Varying a nanobody against a UPF0102 protein

The target is UPF0102 protein C4574_04630, from an unclassified member of Candidatus Latescibacteria, and the binder is a nanobody of 117 residues.

Target sequence: MADGNAGAGRRGERIAAEYLELAGCAVIGRNVRAGHLEIDLVVRDGPCVAFVEVKLRRGDRFGGALESVHPGQLRRLRQAAGRYLAGAPEARGAREYRFDLVALDLDPAGRGMVLRHLRGIG

Starting nanobody: QVQLQESGGGLVQPGGSLRLSCAASGSILSESSVGWYRQAPGKQRELVAAIPLGNNKAYADSVKGRFTISRDNAKNTVYLQMNSLKPEDTAVYYCTAYDSTLKLQYWGQGTQVTVSS

This is the structural model for those sequences.
Amino acid sequence: MADGNAGAGRRGERIAAEYLELAGCAVIGRNVRAGHLEIDLVVRDGPCVAFVEVKLRRGDRFGGALESVHPGQLRRLRQAAGRYLAGAPEARGAREYRFDLVALDLDPAGRGMVLRHLRGIG
Amino acid sequence: QVQLQESGGGLVQPGGSLRLSCAASGSILSESSVGWYRQAPGKQRELVAAIPLGNNKAYADSVKGRFTISRDNAKNTVYLQMNSLKPEDTAVYYCTAYDSTLKLQYWGQGTQVTVSS
């Protein structure tokens, strides 16, 4: 079983997916590969398809980093989204496409988390 | 078919506490993500707290440390304990559940919480 970042990333993606479903989105892709690129989640939010980056942090970390997406990360997400759309009929026909961030800050004691969903980061 | 009914709302002074309850018909909650959302007039509905299937509780930043979500599956009930209430917590609070097997989302009719002197 993967530890550290890989294990935390998959758990964070599962949590984010459940939250997005509870919020009314339909998860239509998980860990979607587009060549050497990967999209954490793809969801349908009404007429919109959103490409979602998930960030999970444990404990008290550096401020500000959780709420930002490095320009290089956003560029790669856009490239991956383009490849995904070329091959995925279930995502075509959306009126708009969007890039989102779901940020999860775990309580060090494991008693809960703070969740932020930043819509339209690109 | 799941039906959700909220109770426990009302008028409270700043700094006070309320406990919201959400009773579900049927025994569906053990297989559902559950949560509380709120909506103030003229604003979009926003997350307050949720318990996904994995029981990893999630909270909005604005309520962290003040609100606690819990559920009692035997009673088919979800709770929201709200402490240290502030005027900006004034809103209609909605209980929601998502059944991932049936792909169905359920909402209650809402209960008003008003924090005012």

The starting design sits across a helix and a neighbouring strand of the target. On the helix, the binder's CDR2 residues Pro52 and Leu53 meet Glu18, and its Asn56 rests against Ile15. The binder's CDR3 and framework Tyr37 cover the far end of that helix, from Glu21 to Ala23. Along the strand, the binder's Lys57 and Tyr59 make backbone hydrogen bonds with the target's Met113 and Leu115, while its framework Asp61 forms a salt bridge with the target's Arg116. Numbering runs straight along each chain, without an antibody numbering scheme.

All structures and binding changes here come from computer prediction, and none has been measured. Each mutant is built from and compared with the baseline, meaning the best design up to that point.

1. As a result of N56K, Y59Q and T96G, predicted affinity toward the target drops sharply. In the baseline, the binder's Asn56 lies against the target's Ile15, Tyr59 pairs with the target's strand, and Thr96 touches the target's Leu22. The mutant has no reliable pose, so its new contacts are unknown. It adds a positive charge, removes an aromatic ring and strips away a side chain all at once, and any of these could be responsible.

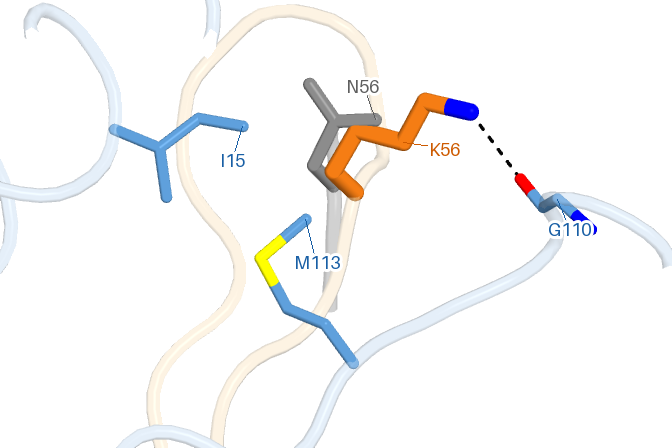
N56K beside the target's Ile15, Gly110 and Met113, with the old side chain in gray, the new one in orange and target residues in blue. Only one of the repeated predictions is pictured each time, with dashes for its possible hydrogen bonds; the description keeps to bonds found in a majority of the models.

2. The predicted outcome of P52N is no real change in binding to the target. The binder's Pro52, in CDR2, leans on the target's Glu18. Asparagine keeps that contact and adds a hydrogen bond, as an amide beside a carboxylate readily can. However, the backbone of the binder's Leu53 loses its own hydrogen bond to Glu18. One bond seems simply to have been traded for another, and the baseline keeps its proline.

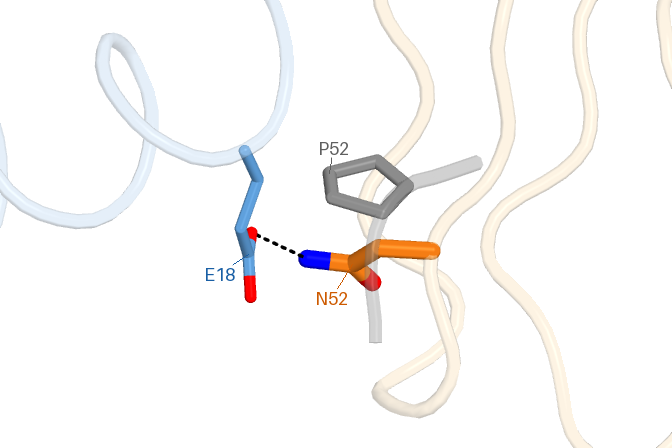
P52N with the target's Glu18.

3. Per the model, K57Q probably leaves recognition of the target intact. The binder's Lys57 bonds to the target's Met113 backbone to backbone, and glutamine does the same. Since that bond uses main-chain atoms, the lysine's positive charge appears dispensable. With nothing gained, the replacement is not kept.

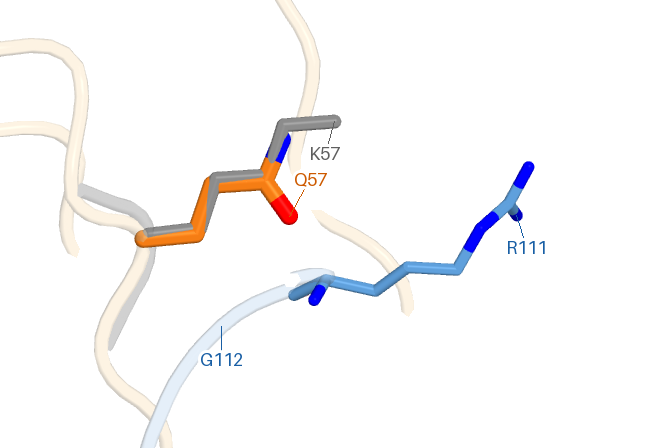
K57Q near the target's Arg111 and Gly112.

4. The modelled interface with the target after Y59G is plausibly far less stable. The binder's Tyr59 also bonds through its backbone, to the target's Met113 and Leu115, yet with glycine there the model cannot place the nanobody with confidence. Glycine has the atoms to make those bonds, so the tyrosine side chain evidently contributes something more. It may help hold this stretch of CDR2 in shape for pairing with the target's strand.

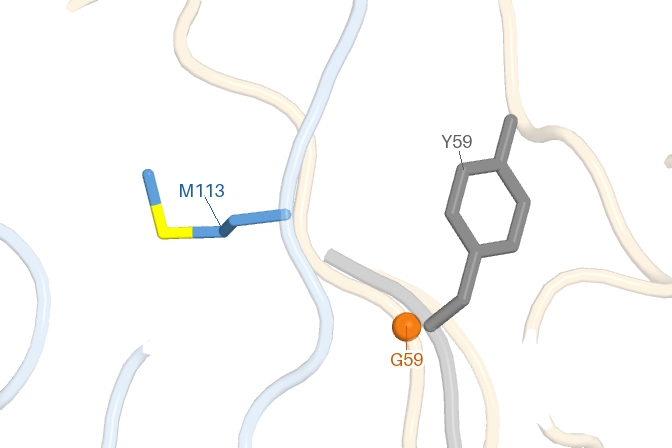
Y59G with the target's Met113.

5. As a result of G35Y, P52N and Y59F, much of the predicted affinity is lost. No dependable pose emerges. P52N was harmless alone, which turns suspicion toward the other two replacements. The binder's Gly35, in CDR1, only grazes the target's Leu22, and there may be no room there for a tyrosine. Phenylalanine at binder position 59 keeps the ring and drops the hydroxyl, but this mutant cannot show whether that matters.

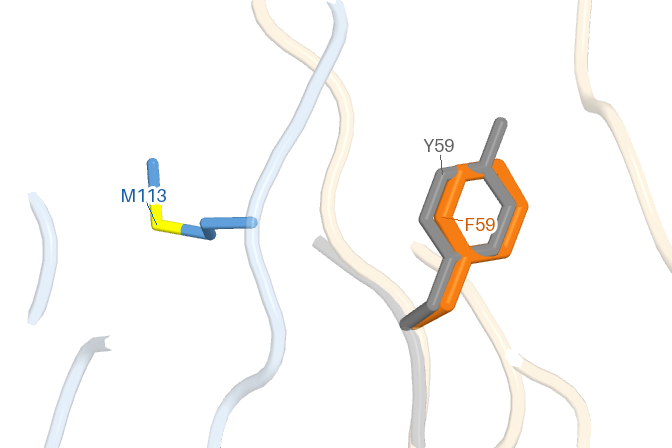
Y59F near the target's Met113, with the mutant overlaid on the baseline's pose.

6. The expected outcome of G35P, P52Y and Y59V is a loss of binding to the target. The replaced binder residues lay by the target's Leu22, Glu18 and strand, respectively, and the model is unsure where the mutant sits. Proline restricts the backbone where glycine left it free, tyrosine brings bulk to a compact site, and valine removes the ring at position 59. Their separate effects cannot be untangled.

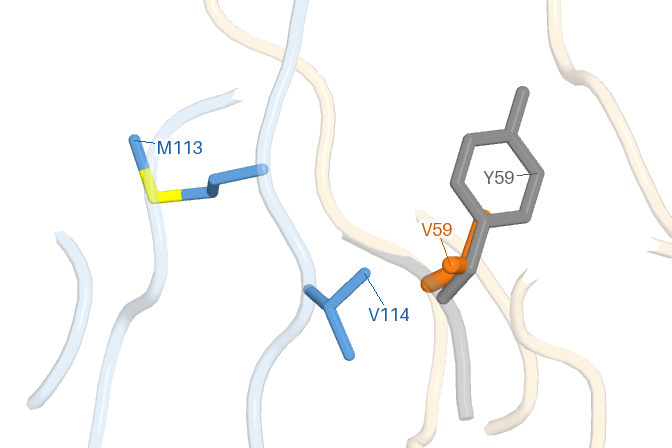
Y59V with the target's Met113 and Val114.

7. Per the model, G35I, A58S and Y98H together probably impair recognition of the target severely. The binder's Tyr98, in CDR3, lies across the target's Glu21 and Leu22, while its Ala58 just brushes the target's Met113 and Leu115. Histidine and serine are more polar partners for these largely greasy surfaces, and isoleucine adds bulk at binder position 35. Without a trustworthy pose, these remain possible causes only.

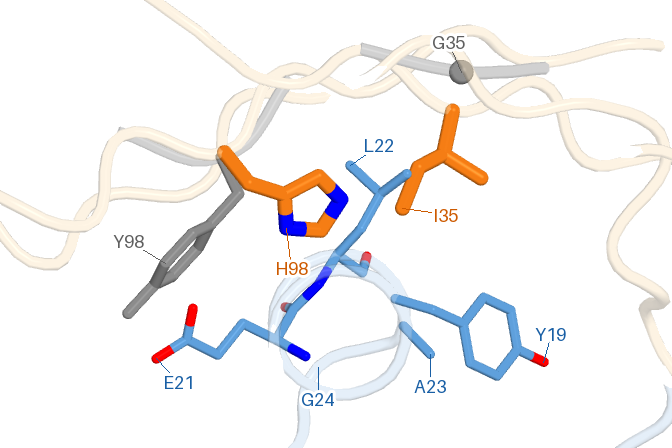
Y98H and G35I, overlaid on the baseline's pose, with the target's Tyr19, Glu21, Leu22, Ala23 and Gly24.

8. The predicted interface with the target after G35S is plausibly much less stable. Here the binder's Gly35 is changed alone, and even a small serine leaves the model without a convincing complex. The glycine's faint contact with the target's Leu22 hardly explains so large an effect. The position may need to be free of a side chain, either to let the helix approach or to preserve the nanobody's local shape. That would also fit the results with tyrosine, proline and isoleucine.

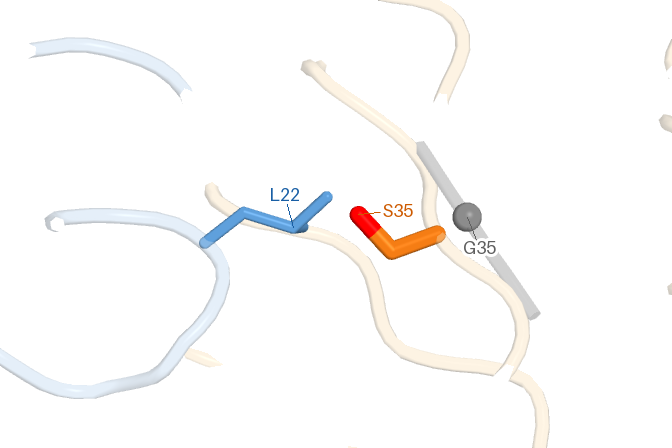
G35S beside the target's Leu22, overlaid on the baseline's pose.

9. As a result of A58I and Q105Y, computed affinity toward the target falls steeply. The binder's Gln105 donates a hydrogen bond to the backbone of the target's Leu22 at the end of the helix, which a rigid tyrosine may be unable to reproduce. Isoleucine at binder position 58 branches close to the backbone and could crowd the strand pairing. The mutant's placement is too uncertain to tell which matters.

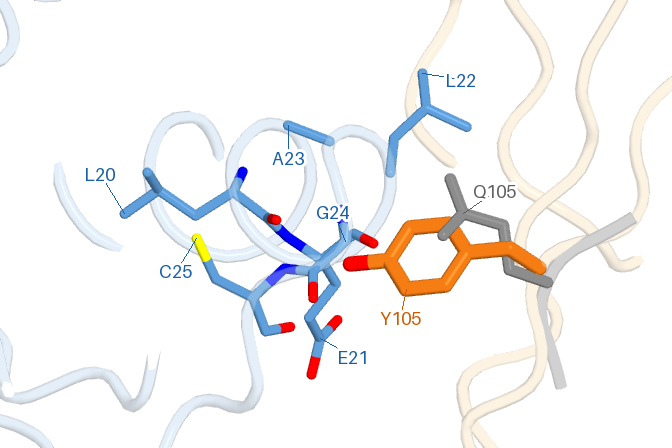
Q105Y by the target's Leu20 through Cys25, overlaid on the baseline's pose.

10. The predicted outcome of S33I and K57M is a gain in binding to the target. The binder's Ser33, in CDR1, scarcely reaches the target's Glu18 and Leu22, whereas isoleucine packs against both. Met57 keeps the backbone bond to the target's Met113. Elsewhere in the binder, Leu53 settles against the target's Glu18 and Tyr37 loses touch with the target's Ala23. Better nonpolar packing on the helix is an appealing explanation, though neither replacement is tried alone. Both enter the baseline.

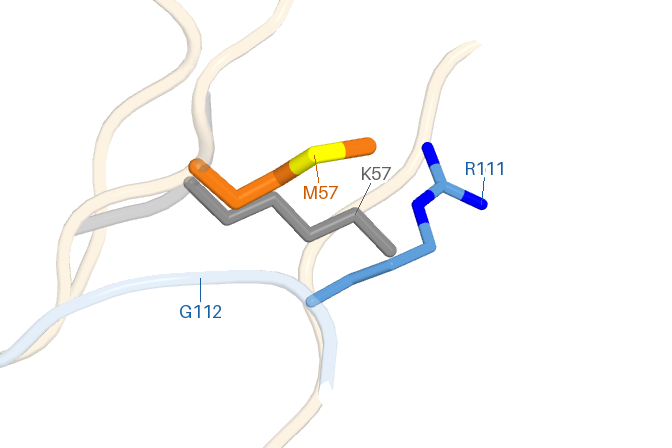
K57M near the target's Arg111 and Gly112.

11. Per the model, I33Y, L53Y and Y59L probably weaken recognition of the target greatly. The binder's Ile33 and Leu53 both press on the target's Glu18, and two tyrosines may be too bulky to share that space. The mutant also gives up the ring at binder position 59, where glycine was already costly. No pose is firm enough to show what becomes of these contacts.

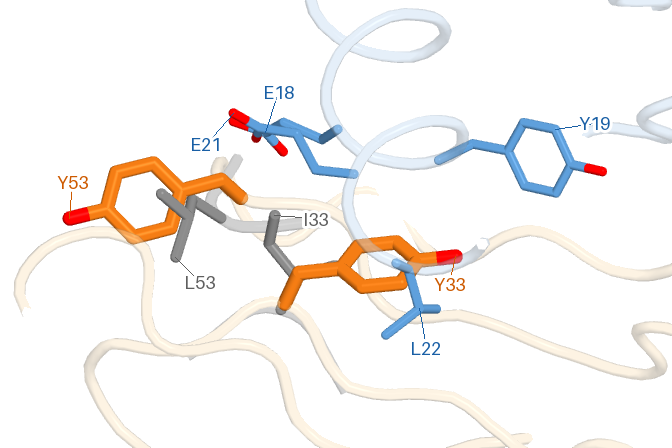
I33Y and L53Y, overlaid on the baseline's pose, with the target's Glu18, Tyr19, Glu21 and Leu22.

12. The modelled interface with the target after Y59L alone is plausibly far less stable. This time there is a pose to inspect, and the binder's Leu59 still makes the backbone bonds to the target's Met113 and Leu115. The losses are nearby: the binder's Asn56 comes away from the target's Ile15, and its Ala58 from the target's Leu115. This suggests that tyrosine helps seat the surrounding CDR2 residues, a job that neither leucine nor glycine can do.

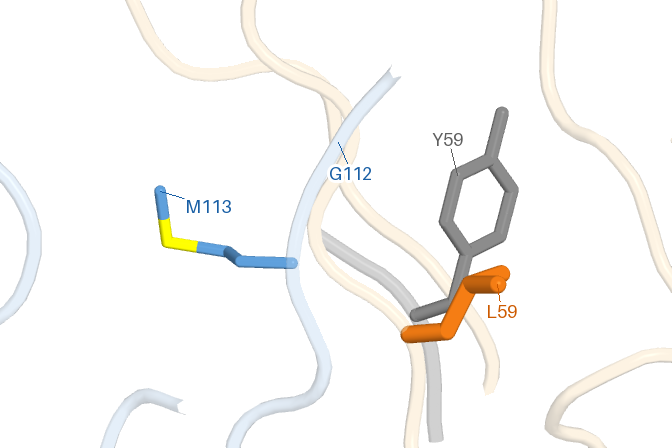
Y59L with the target's Gly112 and Met113.

13. As a result of G35F, A58L and Y59Q, affinity toward the target is predicted to fall a long way. The binder's Ala58 rests on the target's Leu115 in the baseline, but the mutant yields no credible pose in which to examine a leucine there. It also replaces the binder's Gly35 and Tyr59, both sensitive in single replacements, so the result says little about position 58.

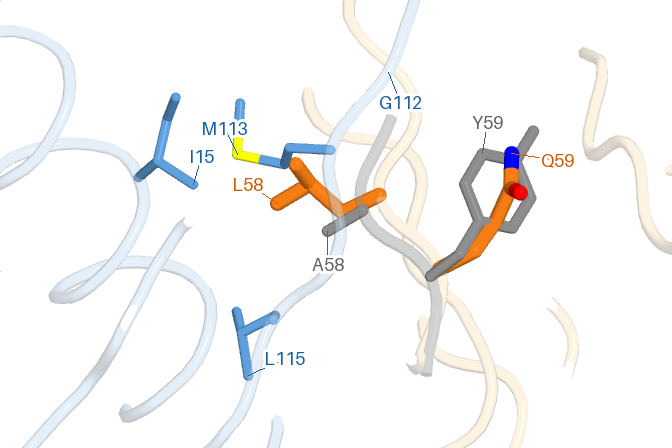
A58L and Y59Q, overlaid on the baseline's pose, with the target's Ile15, Gly112, Met113 and Leu115.

14. The computed outcome of N56D is a gain in binding to the target. In the baseline, the binder's Asn56 touches the target's Ile15 and Met113. Aspartate is nearly the same shape and keeps both contacts, while its negative charge forms salt bridges with the target's Arg11 and Arg14. This single replacement earns the credit, most likely through charge pairing. It also suggests that the lysine in the first mutant faced repulsion here. Asp56 joins the baseline.

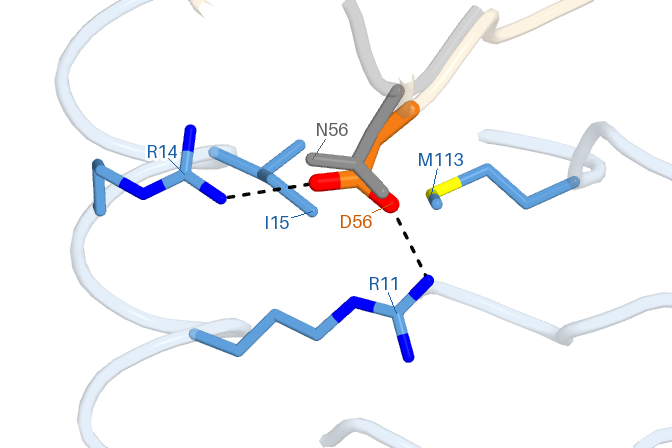
N56D with the target's Arg11, Arg14, Ile15 and Met113.

15. Per the model, I33Y and L53H probably impair recognition of the target. The binder's Tyr33 still touches the target's Glu18 but lacks isoleucine's contact with the target's Leu22. His53 keeps both the packing and the backbone hydrogen bond to Glu18, while the binder's Asp56 loses its salt bridge to the target's Arg14. The rings may fit the helix less snugly than the aliphatic side chains did, though blame cannot be assigned to either.

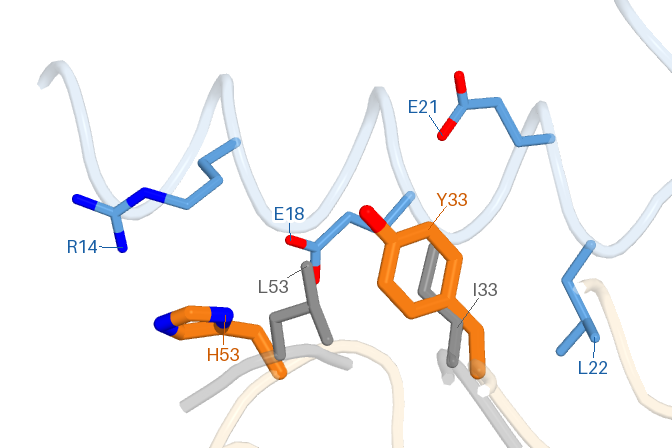
I33Y and L53H with the target's Arg14, Glu18, Glu21 and Leu22.

16. The predicted interface with the target after G54A, A58L and Y98F is plausibly more stable. At binder position 58, alanine touched the target's Leu115, while the longer leucine reaches the target's Ile15 and Met113, spanning helix and strand. The binder's Ala54 makes a glancing contact with the target's Arg14, where glycine had no steady partner. Its Phe98 covers the target's Glu21 and Leu22 as tyrosine did, so the hydroxyl seems unnecessary. The leucine offers the most visible explanation, but its effect is not isolated. All three are carried forward.

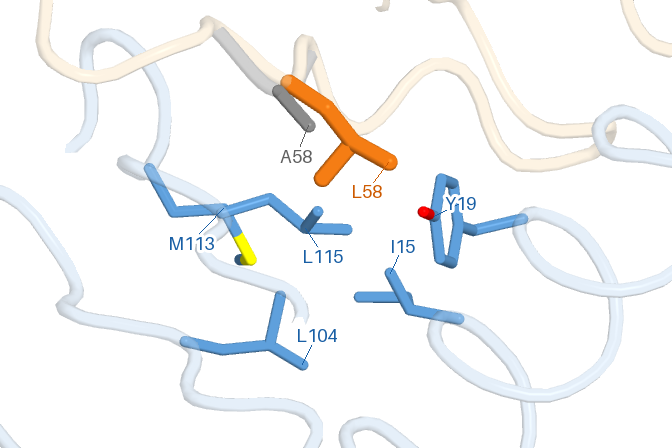
A58L among the target's Ile15, Tyr19, Leu104, Met113 and Leu115.

17. As a result of I33V, T96P and A97P, predicted affinity toward the target drops heavily. All three binder positions lie by the target's Leu22, with Ile33 and Thr96 packed against it and Ala97 only skimming it. The model finds no clear placement for the mutant. Valine shortens the reach toward the helix, and consecutive prolines, which lack backbone hydrogen bond donors, could distort the base of CDR3. The baseline stays as it is.

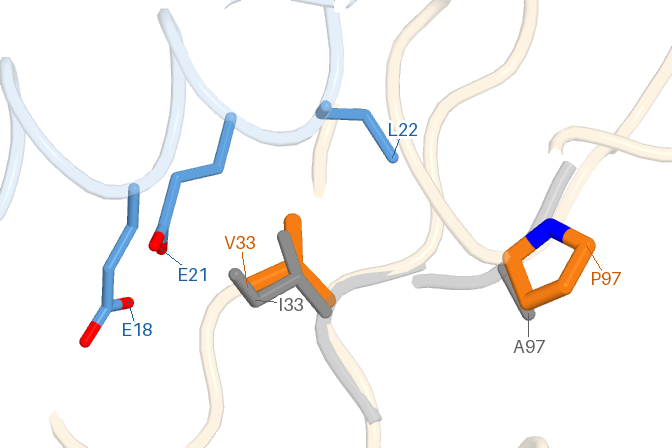
I33V and A97P, overlaid on the baseline's pose, with the target's Glu18, Glu21 and Leu22.

The best design overall is mutant 16, which carries S33I, G54A, N56D, K57M, A58L and Y98F. It is predicted to bind far better than the starting nanobody, with a confidently modelled interface.

Final sequence: QVQLQESGGGLVQPGGSLRLSCAASGSILSESIVGWYRQAPGKQRELVAAIPLANDMLYADSVKGRFTISRDNAKNTVYLQMNSLKPEDTAVYYCTAFDSTLKLQYWGQGTQVTVSS

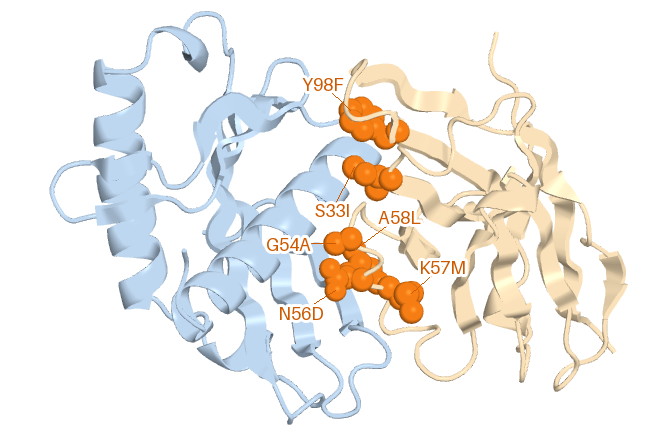
The whole final complex, with the target in pale blue, the binder in pale orange and side chains that differ from the start as orange spheres.

The predictions favor a binder that covers the target's helix with nonpolar side chains. Around the target's Glu18, Glu21 and Leu22, that means aliphatic residues at binder positions 33 and 53 and a phenyl ring at 98, supported by Tyr37, Pro52 and Thr96. The binder's Gln105 hydrogen-bonds to the backbone of the target's Leu22, and its framework Leu47 rests on the target's Tyr19.

Along the target's strand, they favor backbone pairing from binder positions 57 and 59. Position 57 accepts lysine, glutamine or methionine, whereas 59 does best as tyrosine. Between them, leucine at 58 suits the greasy patch formed by the target's Ile15 and Met113.

They also favor complementary charges, most clearly an acid at binder position 56. In the final design, Asp56 pairs with the target's Arg11, though no longer with Arg14. The binder's Asp61 and Lys103 pair with the target's Arg116 and Glu21, respectively, but neither was varied.

The changes most clearly disfavored are adding a side chain at the binder's Gly35 and replacing its Tyr59. Rings at binder positions 33 and 53, lysine at 56 and prolines at the base of CDR3 also look best avoided, although each was tried only alongside other replacements.